# Shaping a minibinder against a TIGR00725 family protein

The target is a TIGR00725 family protein from an Armatimonadota bacterium.

Target sequence: MRRRLIGVVGSSRGTEAQLRLAYEVGQLLAQRGAVLLCGGTTGVMQAAAQGAREAGGLTIGIMPGANAYESPPNEFIEIALFTGMREGRNYLIACASEGLIAIGGGYGTLSEIALGLRMGKPVVLLDSWQFHIAGEPVEVLTAHNAHEAVELLWQRLPHQP

Starting binder sequence: MKRKLTEEEIERYERIAEEMAEMMERGELSLENLPEGTTDNPGLMIALFFVLFVALRDGDEEQVQKVAAGIRKANEEAARQ

The two are predicted to dock like this:
Amino acid sequence: MRRRLIGVVGSSRGTEAQLRLAYEVGQLLAQRGAVLLCGGTTGVMQAAAQGAREAGGLTIGIMPGANAYESPPNEFIEIALFTGMREGRNYLIACASEGLIAIGGGYGTLSEIALGLRMGKPVVLLDSWQFHIAGEPVEVLTAHNAHEAVELLWQRLPHQP
Amino acid sequence: MKRKLTEEEIERYERIAEEMAEMMERGELSLENLPEGTTDNPGLMIALFFVLFVALRDGDEEQVQKVAAGIRKANEEAARQ
Repeated sequence: MRRRLIGVVGSSRGTEAQLRLAYEVGQLLAQRGAVLLCGGTTGVMQAAAQGAREAGGLTIGIMPGANAYESPPNEFIEIALFTGMREGRNYLIACASEGLIAIGGGYGTLSEIALGLRMGKPVVLLDSWQFHIAGEPVEVLTAHNAHEAVELLWQRLPHQP
Repeated sequence: MKRKLTEEEIERYERIAEEMAEMMERGELSLENLPEGTTDNPGLMIALFFVLFVALRDGDEEQVQKVAAGIRKANEEAARQ
């Protein structure tokens, strides 16, 4: 069975509300048969991985460190890739994902949003950044709950052959 | 002694990943046609990961299991050293 690779990006710290959103997103993605891809550490990444694993989904962590001592994966990551690329691993997440859901703020999250948009990937913002250029808002897909985020993303994913 | 990747090396691996993603989109990525720079870590691990991505997207469950097991084994051996 073909599986979509969906990135969930967000801070290694998050508010309780953001962590609940991340957990729900992970759960919903797994229920759709998608593979969850994330940076593999704490916060939003861990909550999303937990939701996906508890719903029986595959979770993949692209880690900043060269090994588990430098960047231990959270307990909900099934397969870890140790890159040693530090923040440069965000490029791999954006490249590999067919679409991205960004939860909360932080500059690592901002960089992954920007990379995904530049690469032409669908990116859905959930309790995350808002963008303006010279005072004018920039349109980016925005959701107000986990179900809407996943639904908006699915409407934008490339057709499977 | 392990050395950190330089900024130039990280940028190179970013370009390698972008090239592999494009090859994946075209259905051209395989172990036989990997880009240069994928024979040593992290290049090799990145390449194995993209091969895993192809297998997942193609629904090739035997390949998924083989590649995932290989990645886990490599991670375990690295942790012992």

All structures and changes in binding described here are computed predictions, not laboratory measurements.

## Helix 3 and the middle of helix 2

Round 1 changes the binder's asparagine 75 to leucine. Asn75, in helix 3, hydrogen-bonds to the backbone of target Ala80 and rests against Phe82 on the same strand. The variant is predicted to bind far more weakly, and it cannot be placed reliably on the target. Leucine is similar in size but has no polar group, so the lost hydrogen bond is a likely cause.

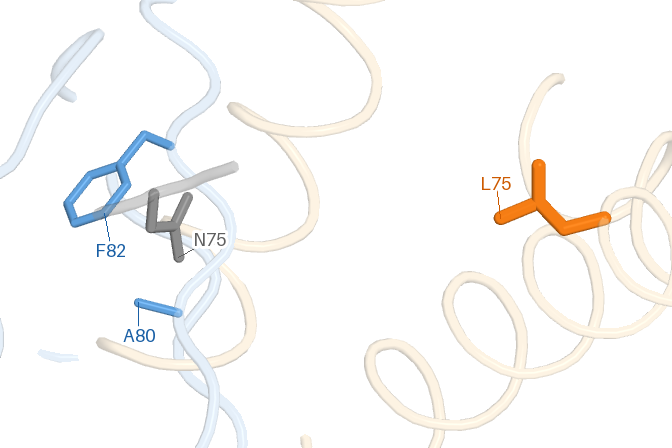
Asparagine 75 to leucine, overlaid on the earlier pose, with the old side chain gray, the new one orange and target Ala80 and Phe82 blue. Throughout, dashed lines are the polar contacts of just the one model drawn; the discussion ignores those that don't recur across predictions.

Round 2 takes asparagine 75 to serine, together with lysine 4 to arginine in the binder's opening loop, where Lys4 only grazes target Arg86. The pair brings a large predicted loss and an uncertain binding position. Serine can form hydrogen bonds but may be too short to reach the target's strand, although Arg4 could share the blame.

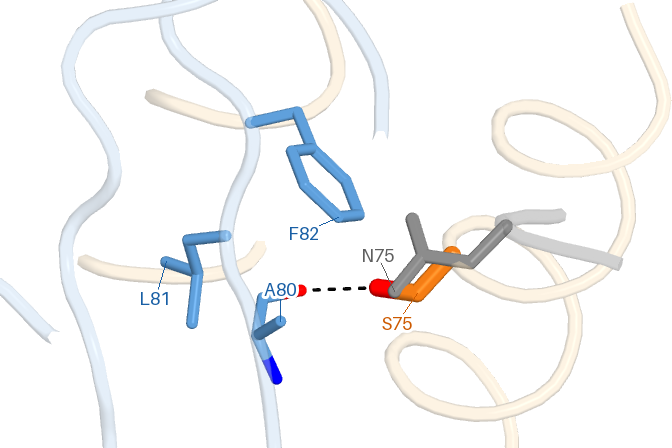
Asparagine 75 to serine, beside target Ala80, Leu81 and Phe82.

In round 3 the change is phenylalanine 50 to isoleucine, in helix 2, where the ring lies against target Ala96. This is expected to hurt badly, and no dependable arrangement of the complex emerges. Both residues are hydrophobic, so shape probably matters: a shorter, branched side chain may not cover what the flat ring covers.

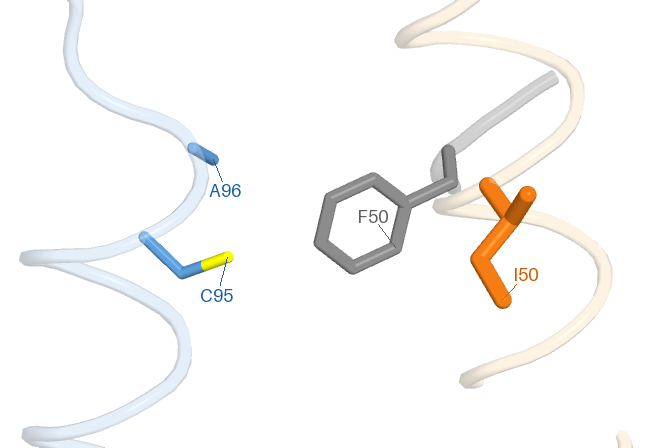
Phenylalanine 50 to isoleucine, near target Cys95 and Ala96.

Round 4 combines asparagine 75 to tryptophan with alanine 79 to valine. The first replaces the partner of target Ala80 and Phe82, and the second a helix 3 residue that just brushes target Tyr69. The design ranks far lower, again without a trustworthy pose. Val79 cannot be judged separately, but all the replacements at position 75 are consistent with a need for asparagine's compact amide.

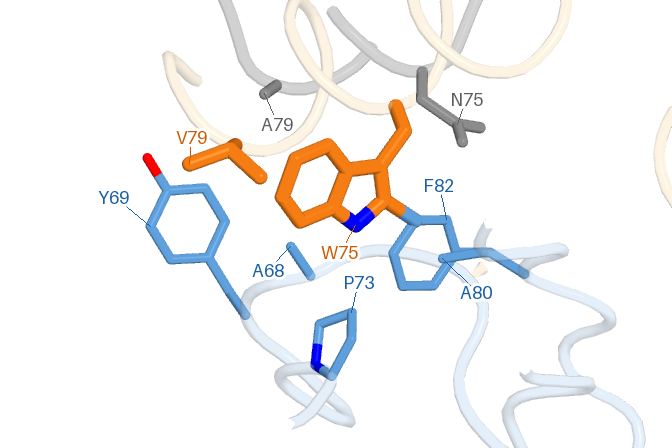
Asparagine 75 to tryptophan and alanine 79 to valine, with target Tyr69, Ala80 and Phe82.

## Helix 1 and the far end of helix 2

Round 5 changes alanine 17 to methionine in helix 1, where the alanine's methyl group meets target Leu92. The result is a predicted loss. Met17 reaches target Met85, Tyr91 and Leu92, and the binder's Phe50 also gains Leu92. However, binder Leu5 loses Met85 and binder Ile46 loses Leu92. The longer side chain seems to win its contacts by displacing its neighbours.

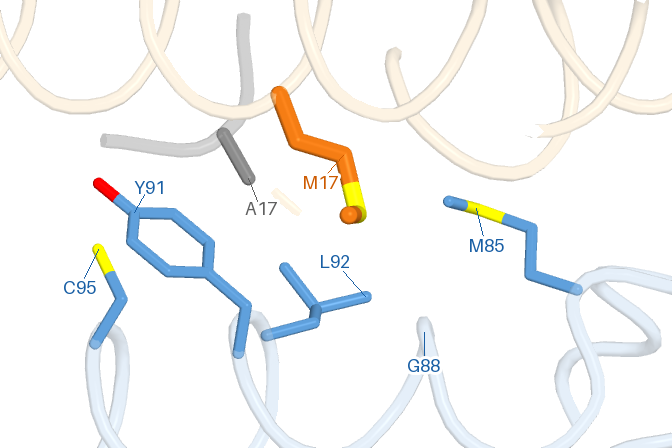
Alanine 17 to methionine, among target Met85, Tyr91 and Leu92.

Glycine 59 to valine is the change in round 6. Gly59 sits in the loop between helices 2 and 3, in slight contact with target Met1 and Arg2. Predicted binding is much weaker, and the binder's placement becomes unreliable. Such faint contacts hardly explain this. The turn may need a backbone conformation that glycine adopts easily and valine resists.

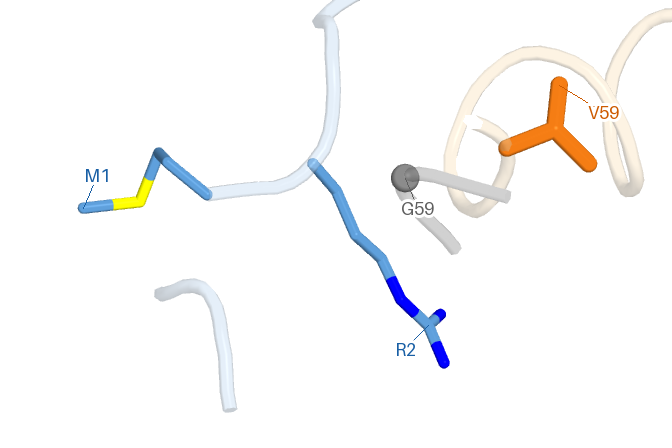
Glycine 59 to valine, next to target Met1 and Arg2.

Round 7 pairs tyrosine 13 to phenylalanine with leucine 56 to valine. Tyr13, in helix 1, leans on target Met85. Leu56, in helix 2, touches target Arg3, Val35 and Leu58 and shares a backbone-to-backbone hydrogen bond with Arg3. Together the changes give a large predicted loss. Phe13 has no lasting contact, Val56 keeps only Val35, and binder Phe49 loses target Ile60. Valine may be too short for this spot, though the missing tyrosine hydroxyl could also matter.

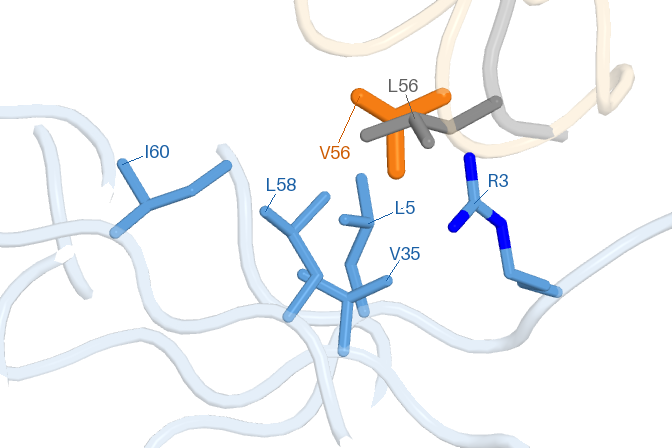
Leucine 56 to valine, with target Arg3, Val35 and Leu58.

Round 8 changes glutamate 14 to phenylalanine and arginine 72 to asparagine. Glu14, in helix 1, lies against target Tyr91, while Arg72, in helix 3, forms a salt bridge with target Glu78. The variant ranks far lower, and where it would sit is unclear. Neutral asparagine cannot keep the salt bridge, and a ring may fit poorly at position 14. Either could be responsible.

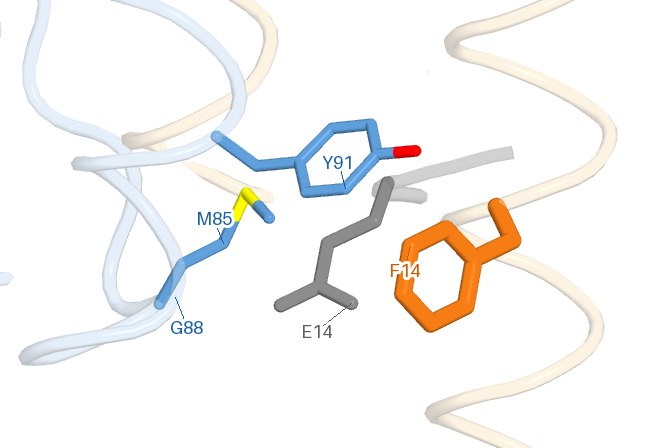
Glutamate 14 to phenylalanine, overlaid on the earlier pose near target Met85, Gly88 and Tyr91.

Round 9 makes two changes in helix 2, phenylalanine 53 to tyrosine and leucine 56 to glutamate. Phe53 contacts the target's Leu5 and Ala96, and Leu56 its Arg3, Val35 and Leu58. The combination is expected to hurt severely, with no reliable pose to inspect. Both changes bring polar groups onto a largely hydrophobic surface, which probably costs more than nearby target Arg3 can repay.

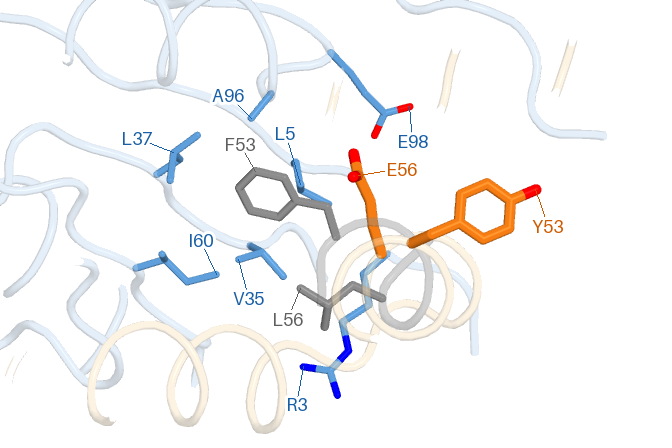
Leucine 56 to glutamate and phenylalanine 53 to tyrosine, overlaid on the earlier pose with target Arg3, Leu5, Val35 and Ala96.

## Around the target's Leu81, Met85 and Tyr91

Round 10 brings lysine 4 to histidine and methionine 45 to tryptophan. Lys4 skims target Arg86, and Met45, in helix 2, nestles against target Leu81. The design is predicted to bind far more weakly. His4 remains as peripheral as the lysine, but Trp45 finds no steady partner. Binder Pro42 loses target Thr83, and binder Phe49 loses target Leu37. The rigid indole may not fit where flexible methionine does, though its effect is not isolated.

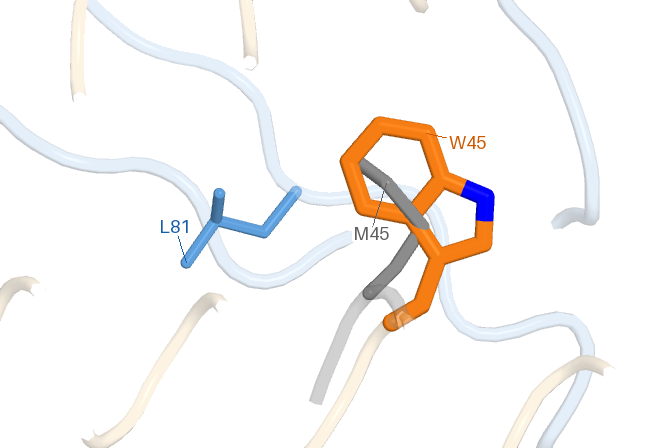
Methionine 45 to tryptophan, beside target Leu81.

In round 11, glutamate 14 to leucine accompanies alanine 17 to leucine, altering the helix 1 residues that meet target Tyr91 and Leu92. A large predicted loss follows, and the complex cannot be modelled with confidence. Crowding at position 17 would agree with the methionine result, but the removal of Glu14 may contribute too.

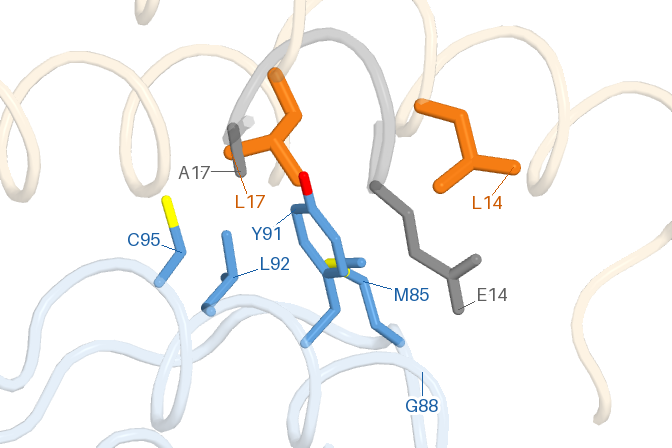
Alanine 17 to leucine and glutamate 14 to leucine, near target Met85, Tyr91 and Leu92.

Round 12 tries glutamate 14 to asparagine with phenylalanine 50 to tyrosine, at the contacts with target Tyr91 and Ala96 respectively. This design ranks far lower. Asn14 leaves Tyr91 to touch target Met85 and hydrogen-bond to its backbone, while Tyr50 moves to target Leu92. Binder Met45 gains target Phe82, but binder Leu5 and Tyr13 both lose Met85, and Leu5 also loses its backbone bond to target Arg86. The new contacts apparently do not make up for the old ones.

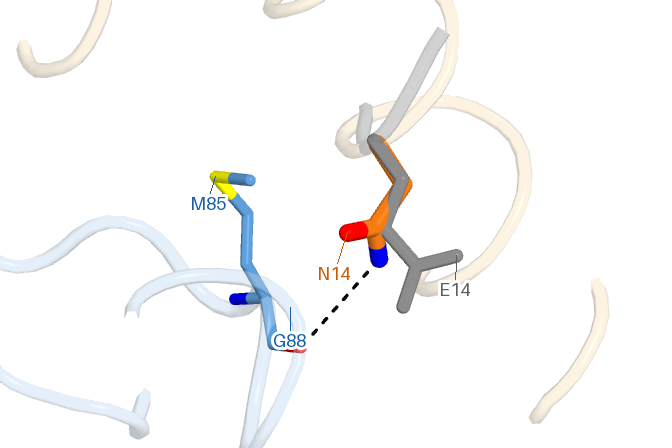
Glutamate 14 to asparagine, with the old binder overlaid on the new pose near target Met85 and Gly88.

Round 13 shortens two side chains, with glutamate 14 to aspartate and isoleucine 71 to valine. Glu14 touches target Tyr91, and Ile71, in helix 3, touches target Ile79. Binding is predicted to be far weaker. Val71 keeps Ile79 and adds Leu81, whereas Asp14 only brushes target Met85 and Gly88. Binder Leu5 and Tyr13 again lose Met85, and helix 2 rearranges its contacts, with Ile46 trading target Leu92 for Met85. Since the charge is unchanged, glutamate's length may matter, although Val71 is not cleared.

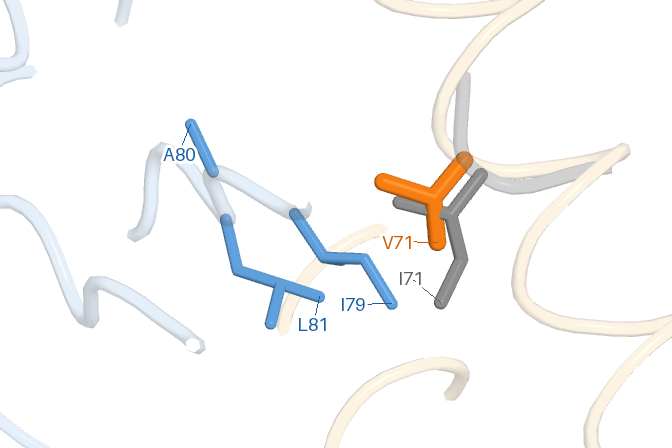
Isoleucine 71 to valine, against target Ile79, Ala80 and Leu81.

Round 14 reverses two charges, with glutamate 14 to lysine and arginine 72 to glutamate, at the contacts with target Tyr91 and Glu78. The predicted loss is large. The binder shifts, and neither new residue holds a steady contact. Binder Pro42 loses target Thr83, and binder Phe49 loses target Leu37 and Ile62. Repulsion between Glu72 and target Glu78 is plausible, but Lys14 may also play a part.

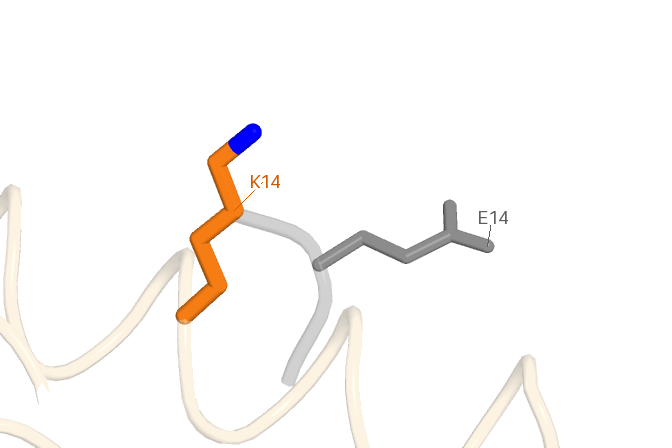
Glutamate 14 to lysine, with the old binder overlaid on the new pose and no target residue close enough to draw.

## Helix 2 and the flanking contacts

Round 15, still working from the starting design, changes lysine 2 to serine and phenylalanine 49 to leucine. Lys2, in the opening loop, grazes target Asn67 and Glu70. Phe49, in helix 2, sits among target Leu37, Ile60, Ile62 and Leu81. The variant is predicted to bind more tightly and becomes the working design.

Ser2 hydrogen-bonds to Glu70, and Leu49 keeps Ile62 and Leu81 while exchanging Leu37 and Ile60 for Ala96. Binder Phe50 gains target Cys95, although binder Ala17 loses target Leu92 and binder Arg57 loses its salt bridge to target Glu98. The gain could come from the new hydrogen bond, from a smaller side chain seating helix 2 better, or from both.

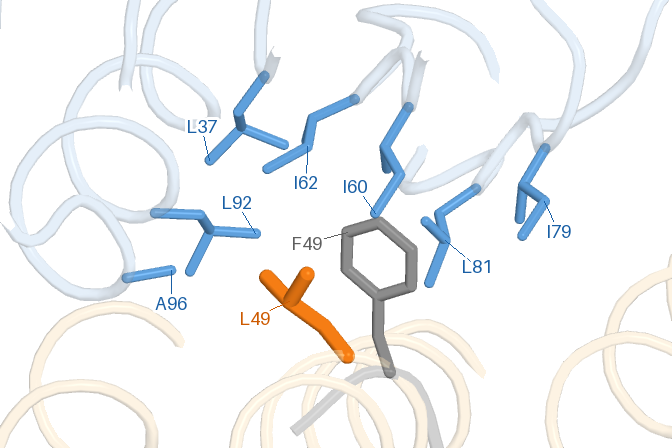
Phenylalanine 49 to leucine, among target Leu37, Ile60, Ile62, Leu81 and Ala96.

Round 16 adds isoleucine 10 to glutamine and isoleucine 46 to phenylalanine. Ile10, in helix 1, rests on target Met85, and Ile46, in helix 2, on target Leu92. The result ranks far below the working design, so neither change is kept. Phe46 reaches both Met85 and Leu92, but Gln10 only skims Met85 and Gly88. Binder Ala17 gains target Tyr91 and binder Arg57 gains target Arg2, while binder Leu5 loses its backbone bond to target Arg86. Polar glutamine may cover Met85 poorly, or the new ring may crowd it.

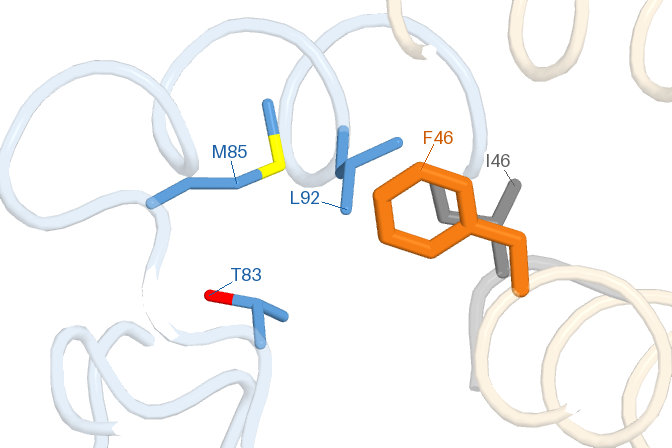
Isoleucine 46 to phenylalanine, near target Thr83, Met85 and Leu92.

Round 17 makes a single change, phenylalanine 53 to valine. In the working design this helix 2 ring touches target Leu5, Ala96 and Glu98. The outcome is a predicted gain, and Val53 is carried forward. Valine keeps only the target's Leu5, but binder Leu56 now reaches that residue too, and binder Arg57 settles against Glu98. Removing bulk probably lets the end of helix 2 fit more comfortably.

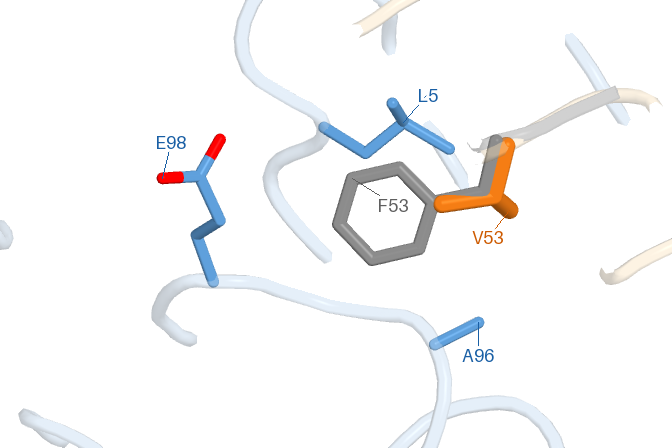
Phenylalanine 53 to valine, with target Leu5, Ala96 and Glu98.

Round 18 changes glutamate 18 to aspartate and valine 51 to leucine. Glu18, in helix 1, lies against target Tyr91, hydrogen-bonds to it and forms a salt bridge with target Arg118. Val51, in helix 2, has no regular contact with the target. The pair is expected to help, and both changes join the working design.

Asp18 preserves the interactions with Tyr91 but not the salt bridge, and Leu51 still makes no steady contact. Binder Ser2 adds a backbone bond to target Glu70, and binder Leu52 gains target Ile60. Meanwhile binder Leu5 loses its bond to target Arg86, and binder Val53 and Leu56 lose the target's Leu5. These contacts do not clearly explain the gain, though leucine's preference for helices might steady the binder.

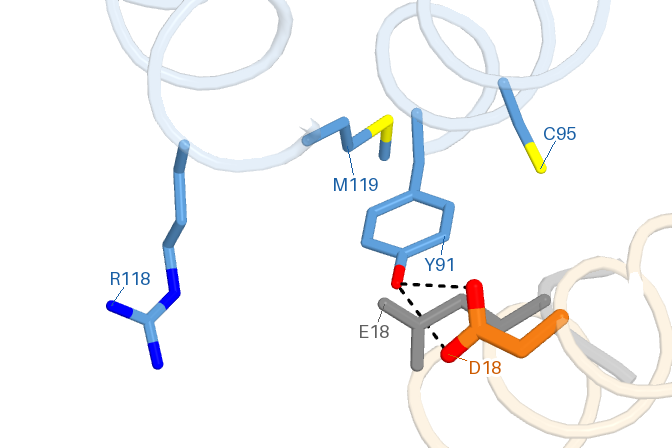
Glutamate 18 to aspartate, near target Tyr91, Cys95, Arg118 and Met119.

## The interface as a whole

The design from round 18 is the best overall. It carries Ser2, Asp18, Leu49, Leu51 and Val53, has a confidently modelled interface, and is predicted to bind far more tightly than the starting design.

Final binder sequence: MSRKLTEEEIERYERIADEMAEMMERGELSLENLPEGTTDNPGLMIALLFLLVVALRDGDEEQVQKVAAGIRKANEEAARQ

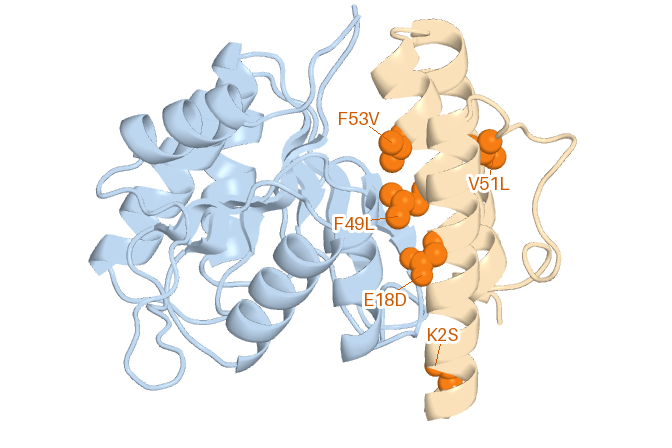
The final complex, with the target pale blue, the binder pale orange and the side chains that differ from the start as orange spheres.

The predictions favor a hydrophobic helix 2 with carefully sized side chains. Binder Met45, Ile46, Leu49, Phe50, Leu52 and Leu56 cover the target's Val35, Ile60, Ile62, Ile79, Leu81, Leu92, Cys95 and Ala96. Position 50 does best with phenylalanine, whereas valine is preferred at 53 and leucine, tested only alongside Ser2, suits 49. On either side, binder Leu5, Ile10, Tyr13 and Pro42 surround target Met85, and binder Ile71 meets target Ile79 and Leu81.

Around this core, the predictions favor polar groups of the right reach: binder Asn75 for the backbone of target Ala80, Ser2 for target Glu70, Glu14 and Asp18 for target Tyr91, and Glu61 for target Arg3. The case for Glu14 rests only on paired changes.

They argue against replacing binder Asn75, Phe50 or Gly59, and against enlarging Ala17. With less certainty, because these changes came in pairs, they also discourage large rings at binder positions 45 and 46, added polarity at 10, 53 and 56, and removal of the positive charge at 72.